# Fitting a helical minibinder to a gene transfer agent family protein

The site on this gene transfer agent family protein from Symbiobacterium poses a problem of mixed chemistry. Its helices and loops present hydrophobic side chains interspersed with acidic ones, so a binder must cover nonpolar surface while leaving the carboxylates water or a polar partner.

Target sequence: MQYVNIELDKPRRIRFDTNALCDAEEALGVGIGAMMNQQMGFRAIRALLWAGLRWEDRGLTLERTGRLMQQFLENGGGFDALAEKVTSALLASGLFKTQGDEGNGEAEAAT

Starting minibinder, 78 residues: SSMAERIEDLFEFLKFFFFQNAQKYRRLLEEAEKKGASGEEIEKIREKLERTKKMYREIKEAQEQYREQEKKKEEAAQ

Predicted complex (target, then binder):
Amino acid sequence: MQYVNIELDKPRRIRFDTNALCDAEEALGVGIGAMMNQQMGFRAIRALLWAGLRWEDRGLTLERTGRLMQQFLENGGGFDALAEKVTSALLASGLFKTQGDEGNGEAEAAT
Amino acid sequence: SSMAERIEDLFEFLKFFFFQNAQKYRRLLEEAEKKGASGEEIEKIREKLERTKKMYREIKEAQEQYREQEKKKEEAAQ
């Protein structure tokens, strides 16, 4: 399963599967389709980041994730850069791949 | 299925997000050039625009691959 590295309070790995997407939807209280408004943009990215980090940090909360996002922004990251990381992890996931397919997931480090 | 619809909604959300950001950076670049901003300032905006465009293209390509795989699944189920 592929992941994307991100520097937050420490090096962390963002990874998505079907359960992570369900977690993100539950955190938003709406389906993914409602993410289109501007207010949902920040909430959507936080929900996705939280859901993508949980596989390595089961105690992570949405509030803590928000503080990690704030630290990322203050350290010179951008909200766009954060969204790029989350998106890259989604694209590297197996959500649209089968076991027999070969993707180009070589850019992300594995552990 | 509802999972397939939710995945398509995710692709549409991501495309919309990065499309809007690209439009924002295009406007910022135009304004900076009009005002005679420094080469460093213009280059920073241009780099953000190019990264945003690249992300949009990658999302679009992934969505197309996803749709192809879903089409194969439908054909195999017939």

All structures and effects described here are computational predictions for the interface, not measurements. Each variant is built from and compared with the working design, the best so far, and its substitutions are kept only if it improves on that design.

## The periphery and the face around target Met36

Variant 1, I45T, changes the binder's Ile45, a helix 2 residue with no stable target contact. The substitution is predicted to be harmless. Threonine makes no lasting contact either, which probably explains the indifference.

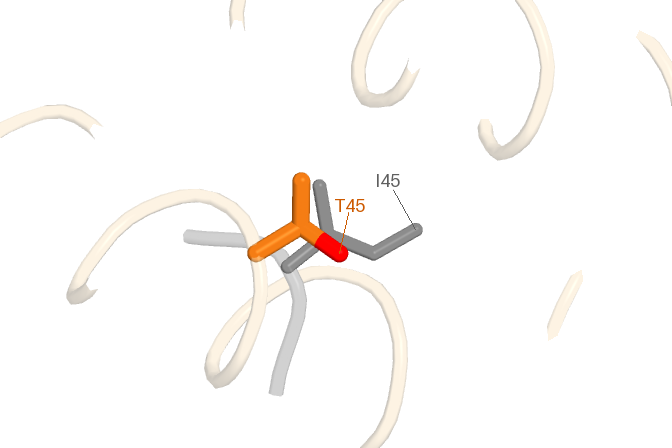
I45T, with no target residue near enough to draw; close-ups show the old side chain in gray, the new one in orange and target residues in blue. Dashes in these pictures mark polar contacts in a single prediction; the text goes by what most predictions agree on, which may be fewer bonds.

In variant 2, Y66V replaces a helix 2 tyrosine that rests against Phe96 in a target loop. Computed binding goes down. Valine still reaches Phe96, but its short, branched side chain is probably a poor substitute for a broad aromatic ring.

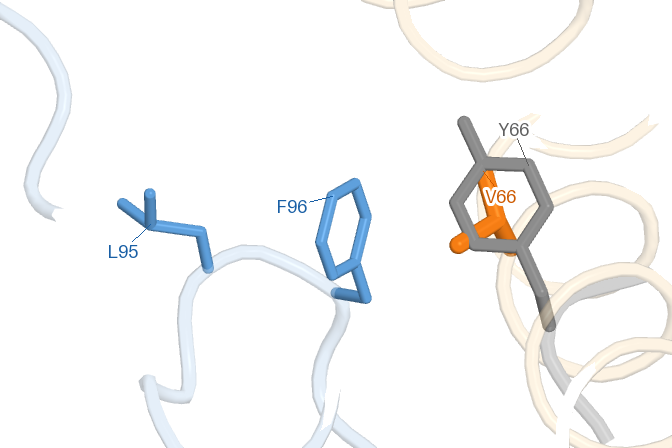
Y66V beside target Leu95 and Phe96.

Variant 3 makes F13M on helix 1, where phenylalanine meets target Met35, Met36 and Ala44. The predicted effect is neutral. Methionine keeps Ala44 and trades the other partners for target Ile32, suggesting that a flexible hydrophobic chain can stand in for the ring.

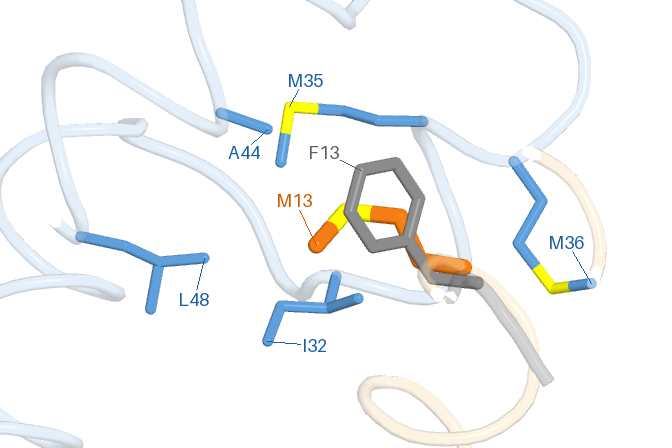
F13M among target Ile32, Met35, Met36, Ala44 and Leu48.

Variant 4, E12L, replaces a glutamate that only grazes target Met36. Computed binding holds steady. Leucine is just as peripheral and presumably buries little, while binder Asp9 and Leu10 lose touch with target Ile32 and Leu21, respectively.

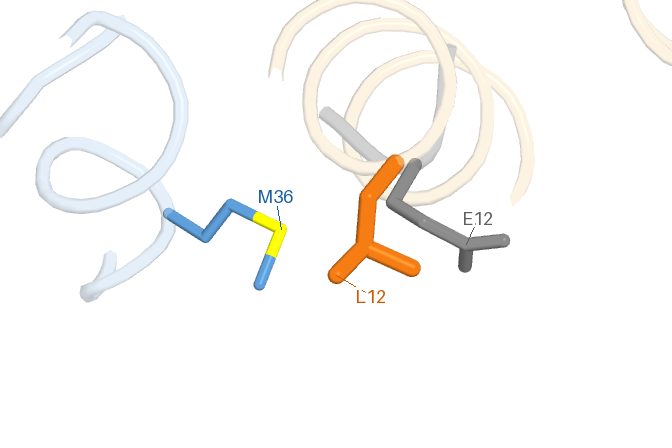
E12L near target Met36.

## The acidic helix and the Phe96 loop

Variant 5 combines F17A/N21R/Y25R/A62M. The binder's Phe17 lies against target Phe79 and Ala83, its Asn21 and Tyr25 hydrogen-bond to target Asp80, and its Ala62 touches target Phe96. The set is predicted to be harmful. Both arginines form salt bridges with Asp80, Met62 adds target Leu91, and Ala17 meets target Met40 in place of the ring's partners. Exposed salt bridges may not repay the lost packing, though no single substitution can be blamed.

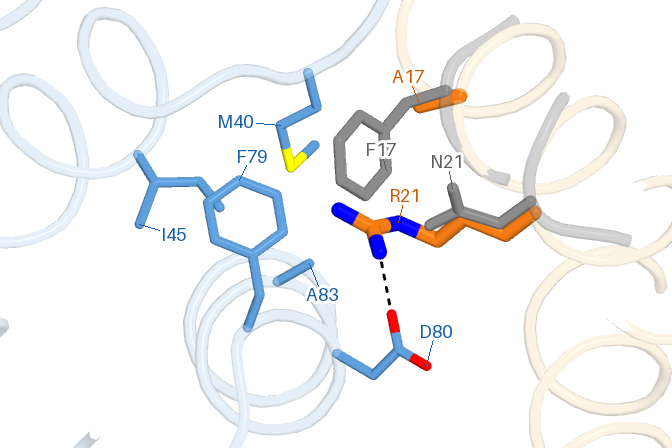
N21R and F17A with target Met40, Ile45, Phe79, Asp80 and Ala83.

In variant 6, F11G removes a helix 1 ring that leans on target Phe96. Computed binding goes up, and Gly11 enters the working design. Glycine scarcely reaches Phe96, but binder Ile7, Leu10 and Tyr66 gain contacts with target Leu95, Phe96 and Lys97, respectively, while Leu10 leaves target Leu21. Glycine usually costs helix stability, yet here the room it opens seems to let the target loop settle closer.

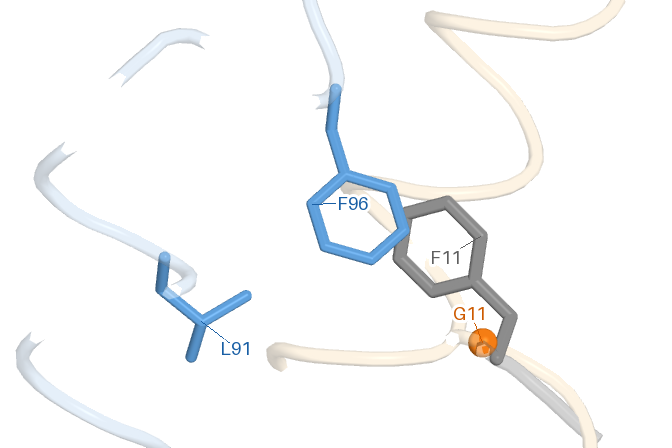
F11G with target Leu91 and Phe96.

Variant 7, F18W, enlarges a ring lying across target Ala83, Glu84 and Thr87. The predicted effect is positive, and the substitution is kept. Tryptophan retains Ala83 and Glu84 and hydrogen-bonds to Thr87, while binder Leu10 regains target Leu21 and binder Phe17 reaches target Ile45. Indole probably suits this partly polar patch because it offers both a wide nonpolar face and an NH donor.

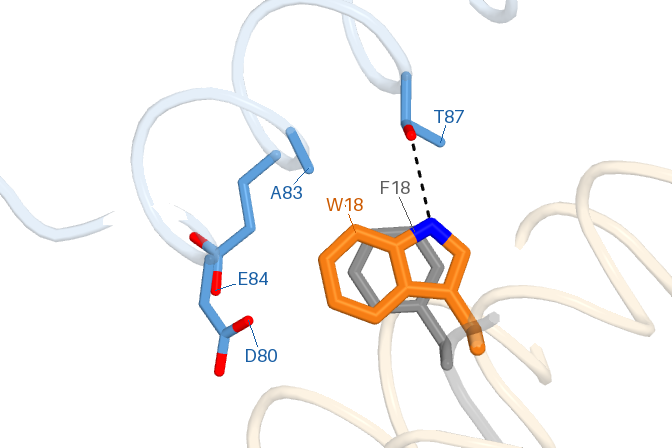
F18W against target Asp80, Ala83, Glu84 and Thr87.

Variant 8 carries F13Q/R51M/E58Q/E70D. The binder's Phe13 covers target Ile32, Met35, Met36 and Ala44, its Arg51 pairs with target Glu84, and its Glu58 and Glu70 skim target Leu91 and Thr98. Together the changes are predicted to be harmless. Gln13 touches target Gly33 and Met36, Met51 lies along target Asp80 and Glu84, and Gln58 engages Leu91. A new salt bridge from binder Lys48 to Asp80 may offset the one lost.

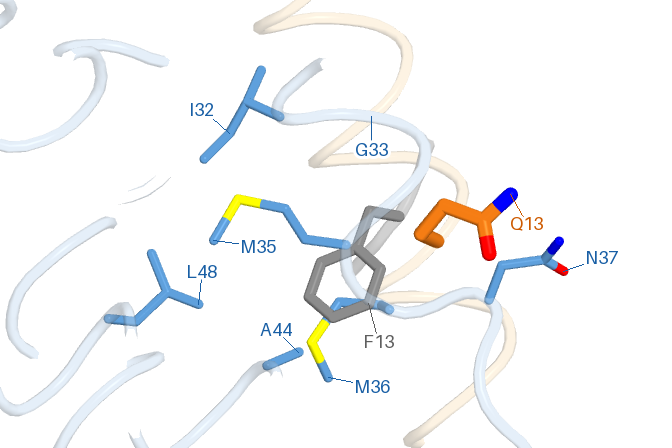
F13Q with nearby target residues, including Ile32, Gly33, Met35, Met36 and Ala44.

Variant 9, E5D, shortens a helix 1 glutamate with no persistent partner on the target. Computed binding is essentially unchanged. Aspartate keeps the charge and likewise stays out of the interface.

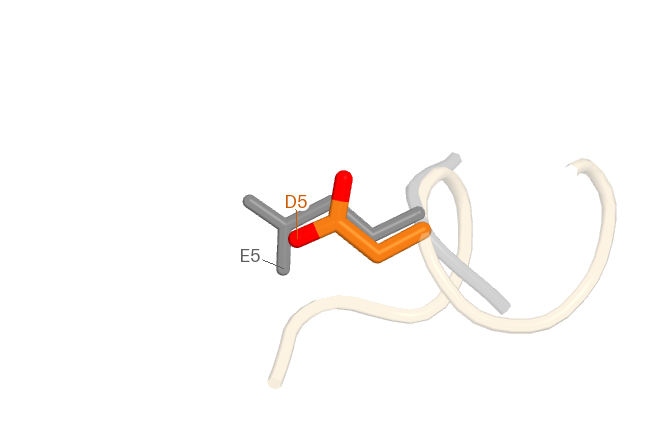
E5D, with no target residue close enough to show.

Variant 10 is G11V/F16Y/M55S/E70L. The binder's Gly11 and Glu70 brush target Phe96 and Thr98, its Phe16 contacts target Met36, and its Met55 spans target Glu84 and Thr87. The predicted effect is negative. Tyr16 keeps Met36 and Leu70 engages Thr98, but Ser55 hardly reaches Glu84. Val11 meets Phe96, while binder Ile7 and Leu10 lose the loop contacts gained in variant 6. Renewed crowding and the missing methionine are both plausible causes.

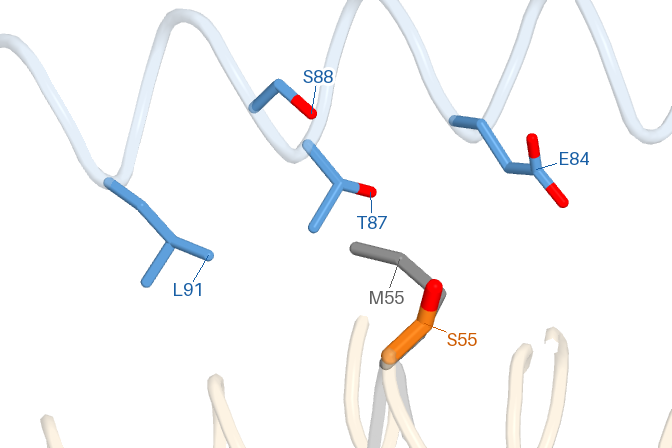
M55S opposite target Glu84, Thr87, Ser88 and Leu91.

In variant 11, F17L replaces a ring surrounded by target Gly41, Ile45, Phe79 and Ala83. It is predicted to be harmless. Leucine keeps only Ile45, but binder Leu14 and Trp18 settle against target Thr87, perhaps compensating.

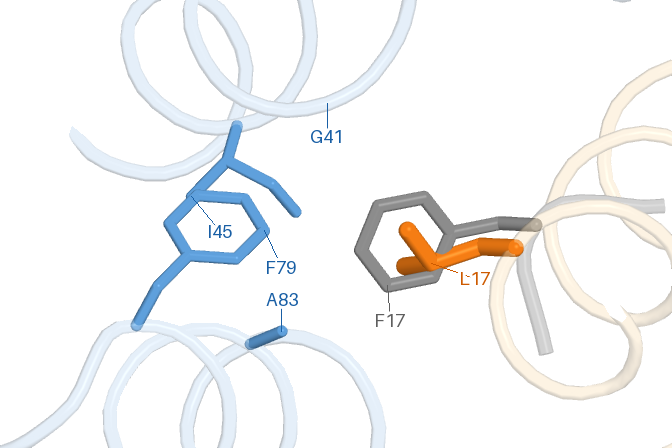
F17L among target Gly41, Ile45, Phe79 and Ala83.

Variant 12 introduces I7M/M55W/Q63H/K73A. The binder's Ile7 touches target Leu95 and Phe96, its Met55 covers target Glu84 and Thr87, its Gln63 grazes Phe96, and its Lys73 meets target Gly100. Computed binding stays level. Met7 and His63 preserve the old contacts, and Ala73 has none. Trp55 adds target Ser88 and Leu91 and a hydrogen bond to Glu84, so the contacts do not readily explain the lack of gain.

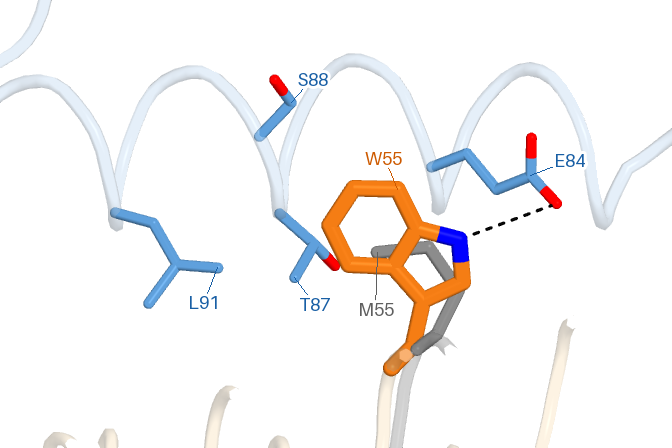
M55W along target Glu84, Thr87, Ser88 and Leu91.

Variant 13 combines F17L/N21A/K44S/I59V. The binder's Phe17 sits among target Gly41, Ile45, Phe79 and Ala83, and its Asn21 now only skims target Asp80. Its Lys44 has no stable partner, and its Ile59 contacts target Thr87 and Leu91. The combination is predicted to be helpful, and all four substitutions are carried forward. Leu17 and Ala21 touch the target lightly, Ser44 stays clear, and Val59 keeps Leu91. Binder Leu14, Phe16 and Trp18 gain target Thr87, Asn37 and Asp80, respectively. Smaller side chains may let their neighbors seat better, and alanine favors a helix. F17L alone is neutral, so the gain appears to need at least one of the others.

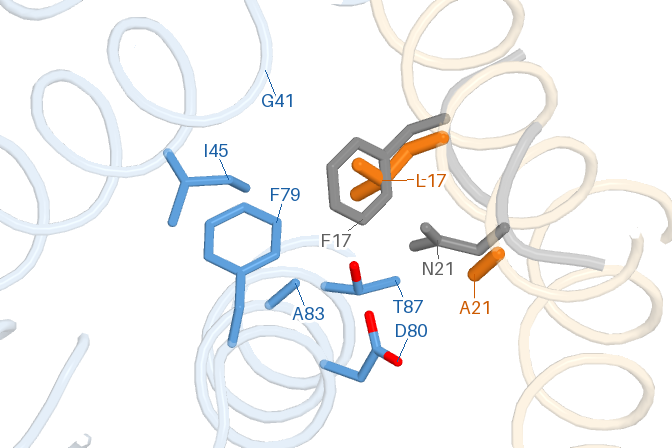
F17L and N21A with target Gly41, Ile45, Phe79, Asp80, Ala83 and Thr87.

## The pocket around target Ile32 and the interface rim

Variant 14 makes L10V/E58F/A62V/K73E. The binder's Leu10 nestles among target Ile32, Leu90 and Phe96, its Glu58 brushes target Leu91, and its Ala62 and Lys73 meet target Phe96 and Thr98. Computed binding goes down sharply. Val10 keeps leucine's partners and adds target Leu21, and Phe58 and Val62 engage Leu91. However, Glu73 nearly loses Thr98, and binder Phe16 and Trp18 lose packing against target Asn37 and Thr87. The contacts do not fully explain so large a drop, although β-branched valines may unsettle the helices.

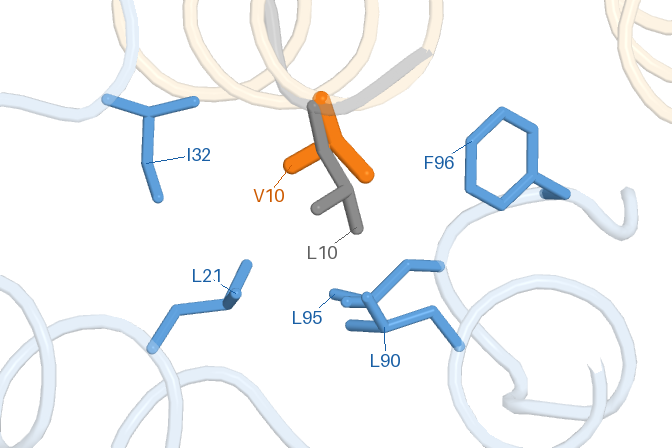
L10V among target Leu21, Ile32, Leu90, Leu95 and Phe96.

Variant 15, E12R, reverses the charge of a glutamate that now lies against target Met36. The predicted effect is negligible. Arginine makes only glancing contact with Met36, so its charge probably faces solvent. Elsewhere, binder Gln69 picks up target Thr98.

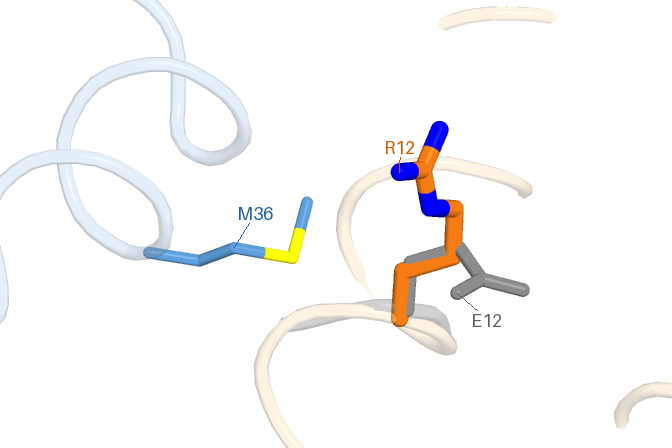
E12R beside target Met36.

Variant 16 is L10W/E12S/A21N/Q69S. The binder's Leu10 contacts target Ile32, Leu90 and Phe96, its Glu12 rests on target Met36, and its Ala21 and Gln69 graze target Asp80 and Thr98. The predicted effect is strongly negative. Trp10 keeps Ile32 but leaves Leu90 and Phe96 for target Leu21, Ala24, Glu25, Leu28, Ala44 and Leu48, hydrogen-bonding to Glu25. Ser12 and Asn21 make marginal contacts, and Ser69 meets Thr98. Binder Ile7, Leu14 and Phe16 all lose contacts, suggesting that the bulky indole displaces helix 1, though its effect is not isolated.

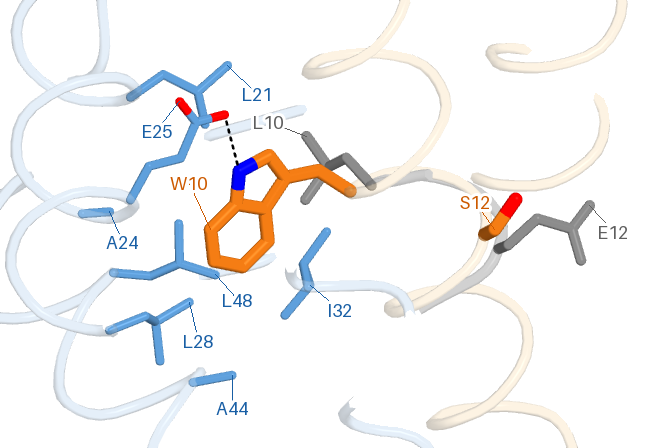
L10W and E12S with target Leu21, Ala24, Glu25, Leu28, Ile32, Ala44 and Leu48.

In variant 17, E12K again replaces the glutamate beside target Met36. Computed binding hardly moves. Lysine keeps the contact, which probably depends on the side chain's methylene groups more than on its charge.

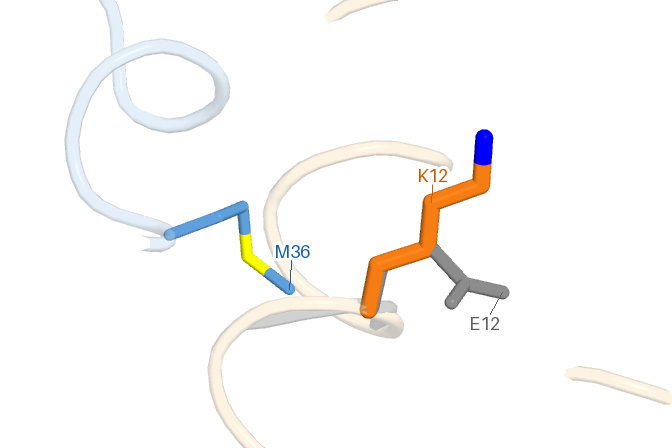
E12K next to target Met36.

Variant 18 carries E12Q/L17F/Y66F/E70S. The binder's Glu12 and Tyr66 contact target Met36 and Phe96, its Leu17 lightly touches target Ile45, Phe79 and Ala83, and its Glu70 skims target Thr98. The set is predicted to be harmless. Gln12 and Phe66 keep their partners, Phe17 firms up leucine's contacts, and Ser70 disengages. Set beside Y66V, this suggests that the ring at binder position 66 matters more than the hydroxyl.

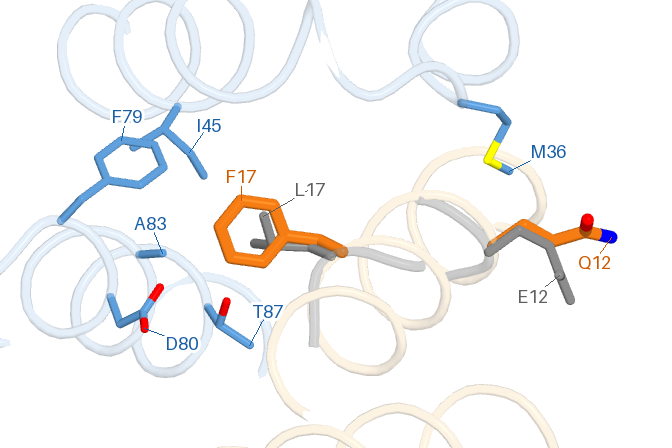
L17F and E12Q with target Met36, Ile45, Phe79, Asp80, Ala83 and Thr87.

Variant 19, Y25I, removes a tyrosine that lies against target Asp80 and hydrogen-bonds to it. The predicted effect is neutral. Isoleucine scarcely reaches Asp80, and binder Lys24 loses its salt bridge to that residue. These polar bonds may be worth little because water competes for them.

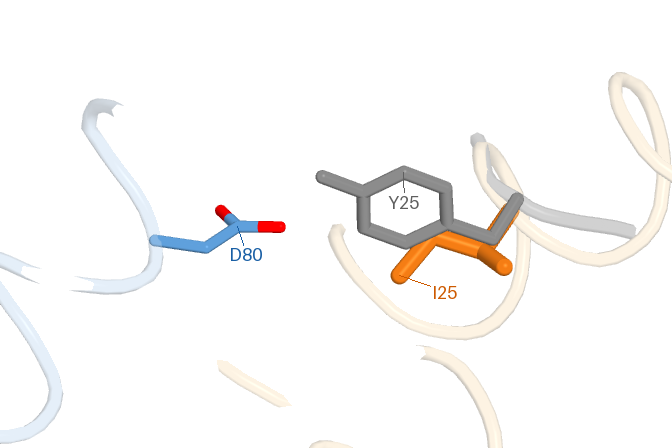
Y25I near target Asp80.

## The interface as a whole

The best design is variant 13, which differs from the start by F11G/F17L/F18W/N21A/K44S/I59V. Its computed binding is far better than that of the starting design, and its interface is predicted with confidence.

Final sequence: SSMAERIEDLGEFLKFLWFQAAQKYRRLLEEAEKKGASGEEIESIREKLERTKKMYREVKEAQEQYREQEKKKEEAAQ

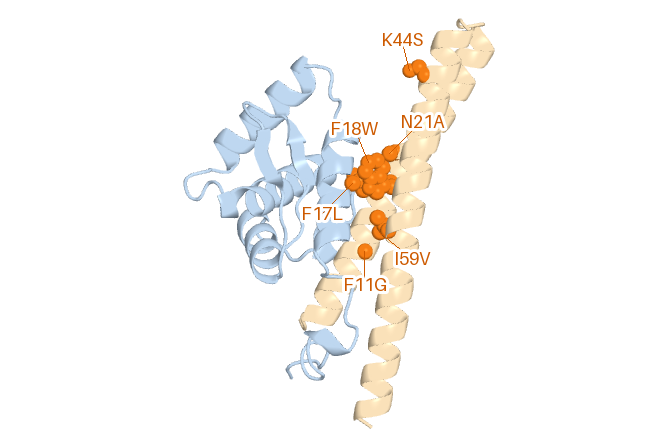
The final complex, with the target in pale blue, the binder in pale orange and side chains that differ from the start as orange spheres.

The predictions favor a hydrophobic stripe on binder helix 1, formed by Ile7, Leu10, Phe13 and Leu14, followed by a tryptophan at position 18 that covers the acidic helix and hydrogen-bonds to target Thr87. Around target Phe96, they favor glycine at binder position 11 and an aromatic ring at 66. On helix 2, Met55 and Val59 extend the nonpolar surface, and the smaller residues at binder positions 17, 21, 44 and 59 are favored as a group.

Binder position 12 accepts either charge or a nonpolar chain, position 13 tolerates more than phenylalanine, and individual polar bonds to target Asp80 appear dispensable. The predictions argue against valine at binder position 66. Less certainly, because the evidence comes from combined substitutions, they also disfavor valine or tryptophan in place of Leu10, renewed bulk at 11, and trimming position 17 to alanine or 55 to serine. Overall, they favor side chains sized to let their neighbors reach the target.